Q: What is the target, and where does the binder sit?

A: It is a DUF504 domain-containing protein from Flavobacteriia. The site is mostly strands and loops, with exposed hydrophobic side chains among polar ones. Every structure and binding outcome here comes from computation rather than measurement.

Q: The target sequence is: MDTTNFVQIEKEEVAGLHFPKEEVLEDTDLIAIRKADVNRAISLGNLEHYKVKIYFADDSGEKVVHTTIWAVTDVAIVLKQHVLIPTHRIIKLEI

The starting design, a 79-residue minibinder, is: GPSSVLDPKLLEEVEREMYEALERVRQTVEGFSPKVQDKLTRTVLQSVINEFAREHNTKPSLYYEAADRIAKEFLKELQ

Backbone model:
């Protein structure tokens, strides 16, 4: 996936986005890689001091946000300022 | 060390932040099953508490009862 055309937004803009229920990835290998990256993020105790690039898609298109992750679960990522991105809408994490 | 005294003004302020945080995530949380809604709601409120307690040098545990009450209210609204 070429990520150079993703629209960069700020974390404050995430709360207004609408996320479809459909899984964004078709490739099961990419889903497995994303799952491994999410699990790695869960095990890291220091993410609040470290900015991560999160590539994702809402209902309007492909976006990227560069911010700290405050909490991670298997179903969503909690970002700084207490906003969520559902895991099934995440295309790629750059830690 | 962090204060263990519950200041009513701080409690009112953190409750306001809890409501604001849940409103920011409502649309996303609504899309999940009730079990996952519960998990996400409580995760968000815990992150509010942790940030607030650090900012005010208070123990996070001072705010757990309020968080549980607000979580239950929010989860009932989602039903």
């Amino acid at each position: 996936m070429d990520t150079t055309n993703f629209v960069q937004i700020e974390k404050e803009e995430v709360a207004g986005l609408h996320f479809p229920k459909e899984e964004v990835l078709e490739d099961t290998d990419l889903i497995a890689i994303r799952k491994a990256d999410v699990n790695r993020a869960i095990s890291l105790g220091n993410l609040e001091h470290y900015k991560v690039k999160i590539y994702f898609a809402d209902d309007s298109g492909e976006k990227v946000v560069h911010t700290t992750i405050w909490a991670v679960t298997d179903v969503a990522i909690v970002l700084k300022q207490h906003v969520l991105i559902p895991t099934h809408r995440i295309i790629k994490l750059e830690i | 060390g962090p204060s263990s005294v519950l200041d009513p003004k701080l409690l009112e302020e953190v409750e306001r932040e809890m409501y604001e945080a849940l409103e920011r995530v409502r649309q996303t949380v609504e899309g999940f099953s009730p079990k996952v809604q519960d998990k996400l709601t409580r995760t968000v409120l815990q992150s509010v508490i942790n940030e607030f307690a650090r900012e005010h040098n208070t123990k996070p545990s001072l705010y757990y009862e309020a968080a549980d009450r607000i979580a239950k209210e929010f989860l009932k609204e989602l039903q």

How do they meet?

A: Binder helix 1 lays V25 and T28 against target L84. Helix 2 runs across target W70, T73 to A76, H82 and L84. Each trial makes substitutions in the running best, initially this binder.

Q: What does R24K/S47M/E51L do?

A: It is predicted to be strongly damaging. Beforehand, R24 hydrogen-bonds to the backbone of target Q81, S47 bonds to target H82, and E51 rests on target W70. The variant cannot be placed reliably, so lost hydrogen bonds are only a possible cause.

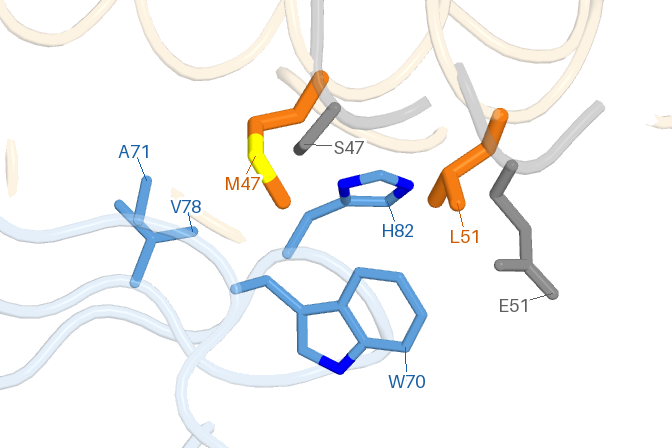
S47M/E51L near target W70 and H82, with old side chains gray, new ones orange and target residues blue. The close-ups each come from a single predicted structure, whose polar contacts are dashed; some don't hold up in repeat predictions, and the text doesn't count them.

Q: And E23Q/V25T/D68E?

A: It is predicted to be tolerated, without gain, so the starting design stays. T25 keeps valine's contact with target L84, plausibly through its similar shape, but loses target V83. Binder positions 23 and 68 make no lasting contact either way.

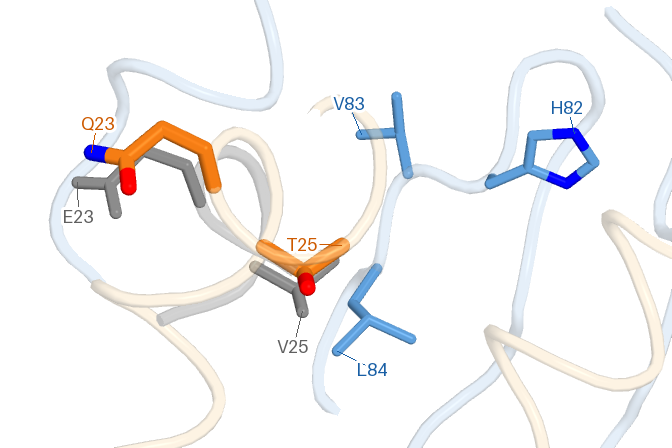
V25T/E23Q with target H82, V83 and L84.

Q: How does L40T/S47L/E51V fare?

A: The calculation disfavors it. Binder position 40 leaves target V75 and A76 for target T73, which binder K39 stops touching. L47 trades the hydrogen bond to target H82 for contact with target A71 and V78, while V51 stays on target W70. The new packing may not repay those losses.

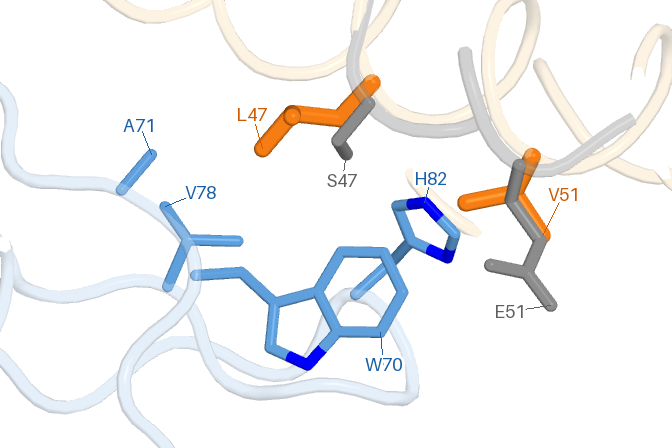
S47L/E51V with target W70, A71, V78 and H82.

Q: What about R24P/V25T/V48K?

A: The predicted effect is negative. P24 loses the bond to target Q81 and only grazes target A15. T25 keeps target L84, and K48 brings a charge against target H82. Since V25T was tolerated earlier, suspicion falls on the lysine or the helix-straining proline.

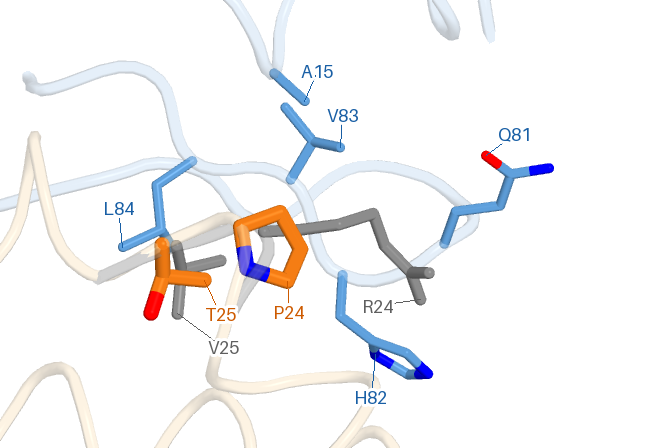
V25T/R24P with target A15, Q81 and L84.

Q: What happens with G31D/T43A?

A: It is disfavored by the calculation. D31 meets target K21 more fully than glycine, but A43 loses threonine's faint touch on target A71, and binder L40 gains target L84. These contacts do not clearly explain the decline.

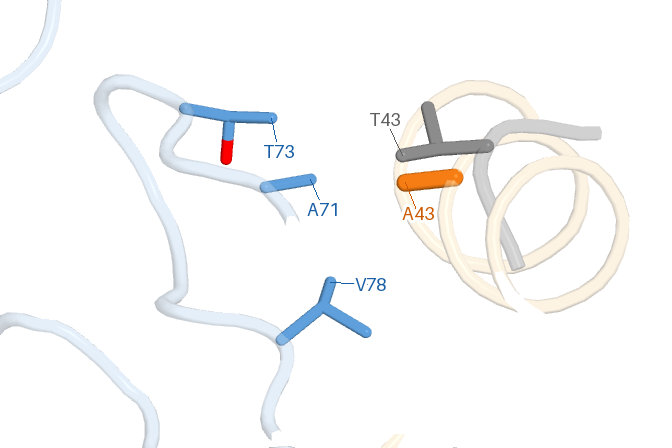
T43A with target A71, T73 and V78.

Q: And V36N/K39R/E51D?

A: This is predicted to be advantageous and becomes the running best. N36 still touches target V75, and D51 target W70. R39 preserves the salt bridge to target D74 while releasing target T73. With contacts so similar, the source of the gain is unclear.

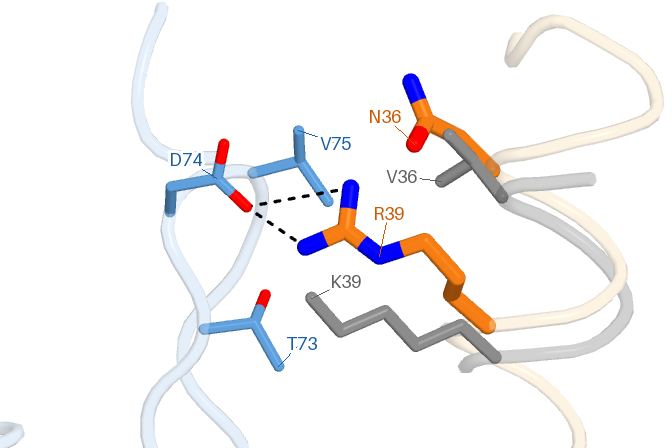
K39R/V36N with target T73, D74 and V75.

Q: What comes of A21G/R24A/N36F?

A: The predicted effect is strongly negative, and no dependable binding arrangement emerges. In the running best, A21 touches target H82, R24 engages target A15 and Q81, and N36 meets target V75. Trimming helix 1 may remove support, or phenylalanine may crowd the target loop.

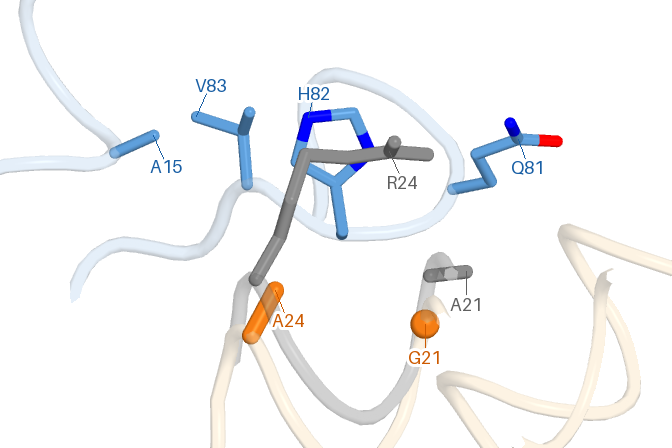
R24A/A21G with target A15, Q81 and H82.

Q: How about S33D/R39E?

A: The calculation favors it, and both substitutions carry forward. Binder position 33 has no persistent contact before or after. E39 gives up the salt bridge and lies against target T73, close to the like charge of target D74. Binder L40 gains target L84, while A21 loosens from target H82 and D51 leaves target W70. The repacking may outweigh the repulsion, though D33 could contribute indirectly.

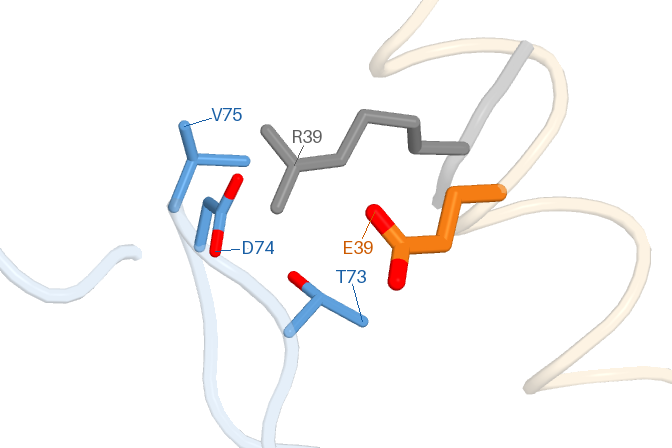
R39E with target T73, D74 and V75.

Q: What does L40F/S47H give?

A: It is strongly disfavored by the calculation. L40 nestles among target T73, V75, A76 and L84, while S47 touches target W70 and bonds to target H82. Bulky rings may not fit there, but the variant's placement is too uncertain to tell.

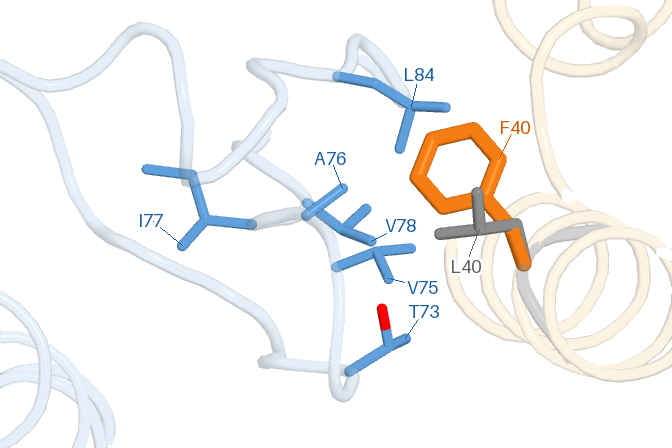
L40F laid onto the earlier design's pose, with target T73, V75, A76 and L84.

Q: And A21L/D51N?

A: The pair is predicted to be highly damaging, leaving no trustworthy model of the complex. A21 skims target H82 and D51 leans on it. Extra bulk or lost charge beside that histidine could be responsible.

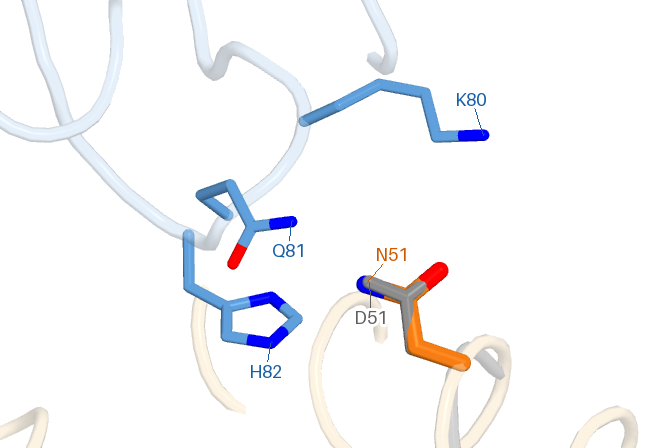
D51N laid onto the earlier design's pose, with target K80, Q81 and H82.

Q: What about R24K/V48I?

A: Its predicted effect is negative. K24 loses arginine's contact with target A15, and I48 loses valine's with target H82. Binder A21 and D51 regain target H82 and W70 respectively, apparently without compensating. Even conservative substitutions can alter the fit.

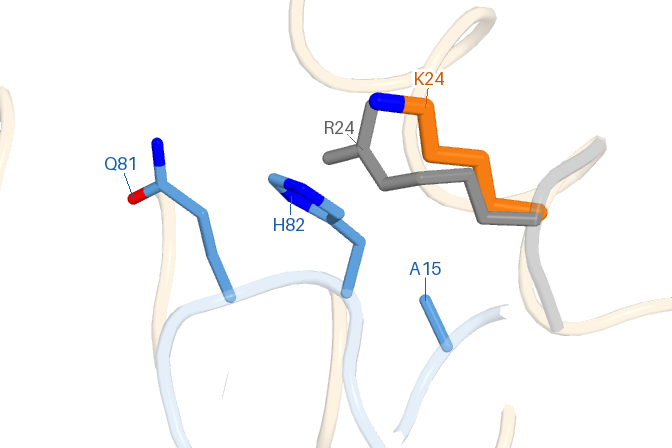
R24K with target A15, Q81 and H82.

Q: How does Q27S/D51Y do?

A: The calculation disfavors it. S27 drops a marginal contact with target H18, and binder position 51 shifts from target H82 to W70. Other contacts appear, including a salt bridge from binder R54 to target E48, so added contacts alone do not ensure improvement.

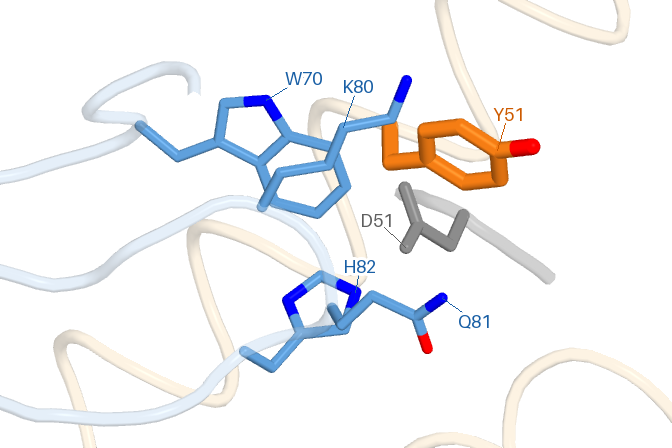
D51Y with target W70 and H82.

Q: And Q27Y/T43M/R54W?

A: This is predicted to be severely damaging. Y27 settles against target H18, M43 adds target A71 to threonine's contacts with target T73 and V78, and binder position 54 stays unengaged. The contacts leave the drop unexplained.

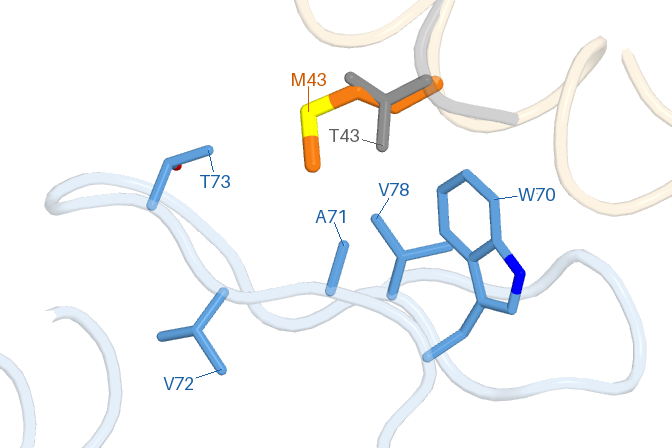
T43M with target A71, T73 and V78.

Q: What does restoring starting residues through N36V/D51E do?

A: The predicted effect is negative. V36 still meets target V75, and E51 adds target W70 and a hydrogen bond to target H82, but binder L40 loses target L84. This suggests that N36, D51 or both contributed to the earlier gain.

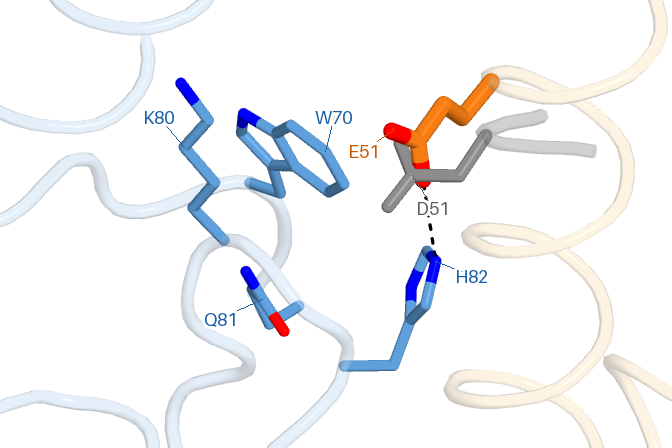
D51E with target W70 and H82.

Q: What about Q27L/N50M?

A: It is predicted to be neutral and is not kept. L27 loses a light touch on target H18, and M50 lies against target W70 as asparagine does. Neither amide seems essential here.

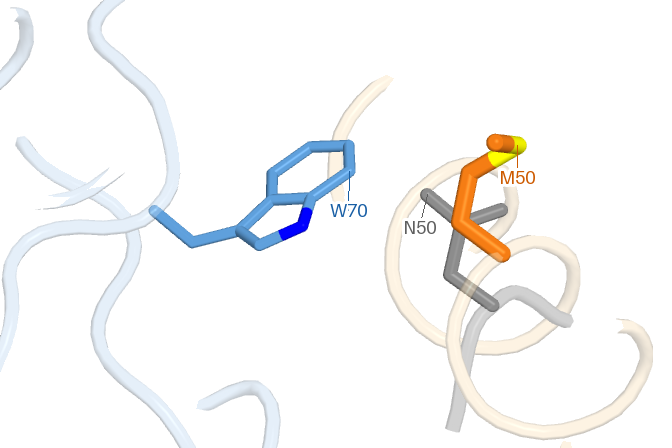
N50M with target W70.

Q: And E39Q/R54I?

A: The pair is predicted to be tolerated, with the running best unchanged. Q39 keeps target T73 and removes the like charge beside target D74, while binder position 54 remains free. That repulsion apparently costs little.

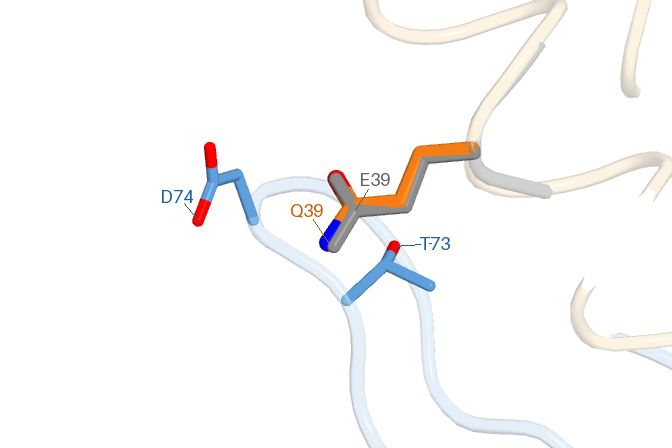
E39Q with target T73 and D74.

Q: How does Q27T/N36L fare?

A: It is disfavored by the calculation. T27 touches target H18 more fully, L36 retains target V75, and D51 gains target W70. However, binder L40 again loses target L84, which may contribute.

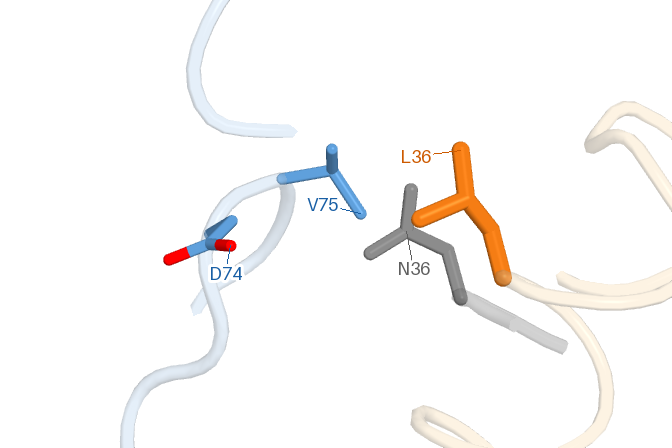
N36L with target D74 and V75.

Q: What happens with V25I/N36S/N50D?

A: The predicted effect is negligible, so nothing carries forward. The new residues keep their predecessors' partners, target L84, V75 and W70 respectively. A new hydrogen bond from binder D51 to target H82 brings no evident net benefit.

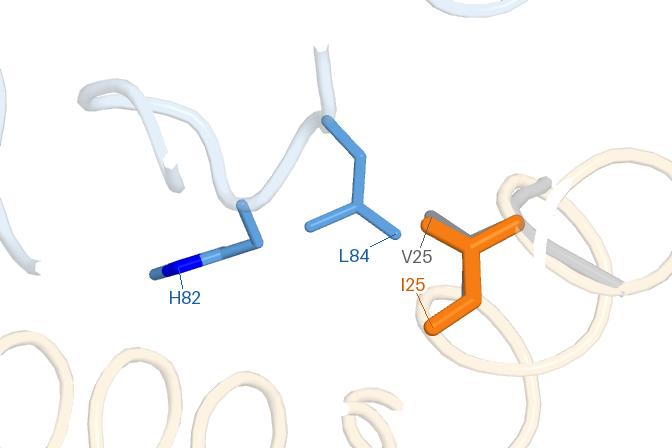
V25I with target H82 and L84.

Q: And V25N/T28V?

A: The predicted effect is positive, making this the running best. Where valine simply touches target L84, N25 hydrogen-bonds to the backbone of target H82 and L84 and contacts target V83 and L84. V28 adds target F19 to its contacts with target L84 and P86, and D51 regains target W70. An amide plausibly suits the exposed strand backbone, and valine the hydrophobic patch, but their contributions cannot be separated.

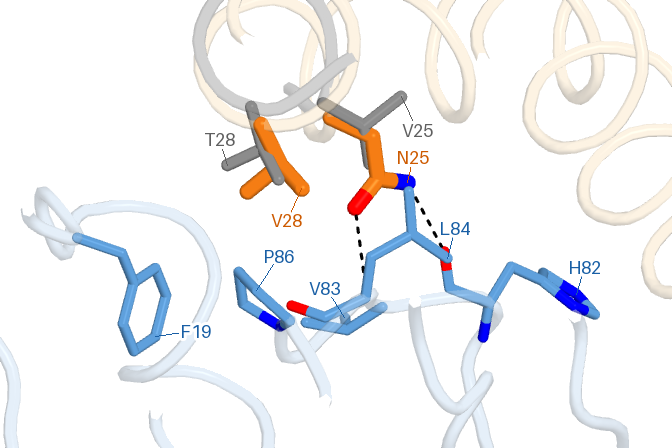
V25N/T28V with target F19, H82, V83, L84 and P86.

Q: Which design is best overall?

A: The one carrying V25N/T28V/S33D/V36N/K39E/E51D, which the calculation strongly favors over the start and models with a confident interface.

Its sequence is: GPSSVLDPKLLEEVEREMYEALERNRQVVEGFDPKNQDELTRTVLQSVINDFAREHNTKPSLYYEAADRIAKEFLKELQ

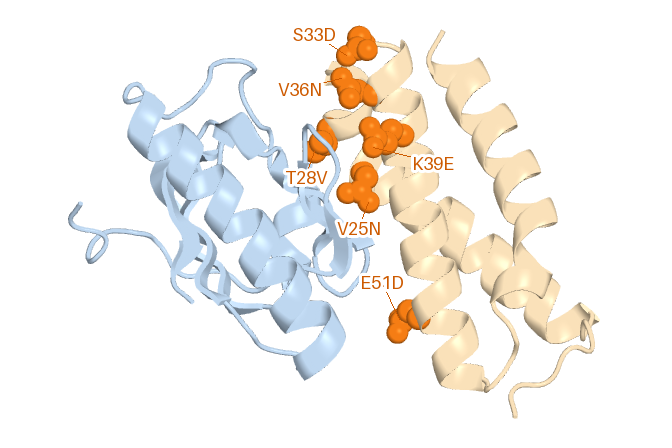
The final complex, with the target pale blue, the binder pale orange and side chains differing from the start as orange spheres.

Q: What does this target want from a binder?

A: The predictions favor aliphatic side chains around target L84, supplied by binder V28, L40 and V44, alongside an amide at binder position 25 that reaches the strand backbone. Around target H82 they favor compact residues: hydrogen-bonding S47, V48 and D51. Binder R24 covers target A15, F32 and N36 meet target V75, and E39 and T43 meet target T73. Small polar residues seem to suit binder position 36, and a salt bridge to target D74 appears dispensable.

They argue against extra bulk at binder positions 40 and 47, hydrophobic residues at 36, and replacing A21, R24, T43 or V48. Every trial making such a change is predicted to be damaging, though each includes other substitutions, so the blame on any single position remains an inference.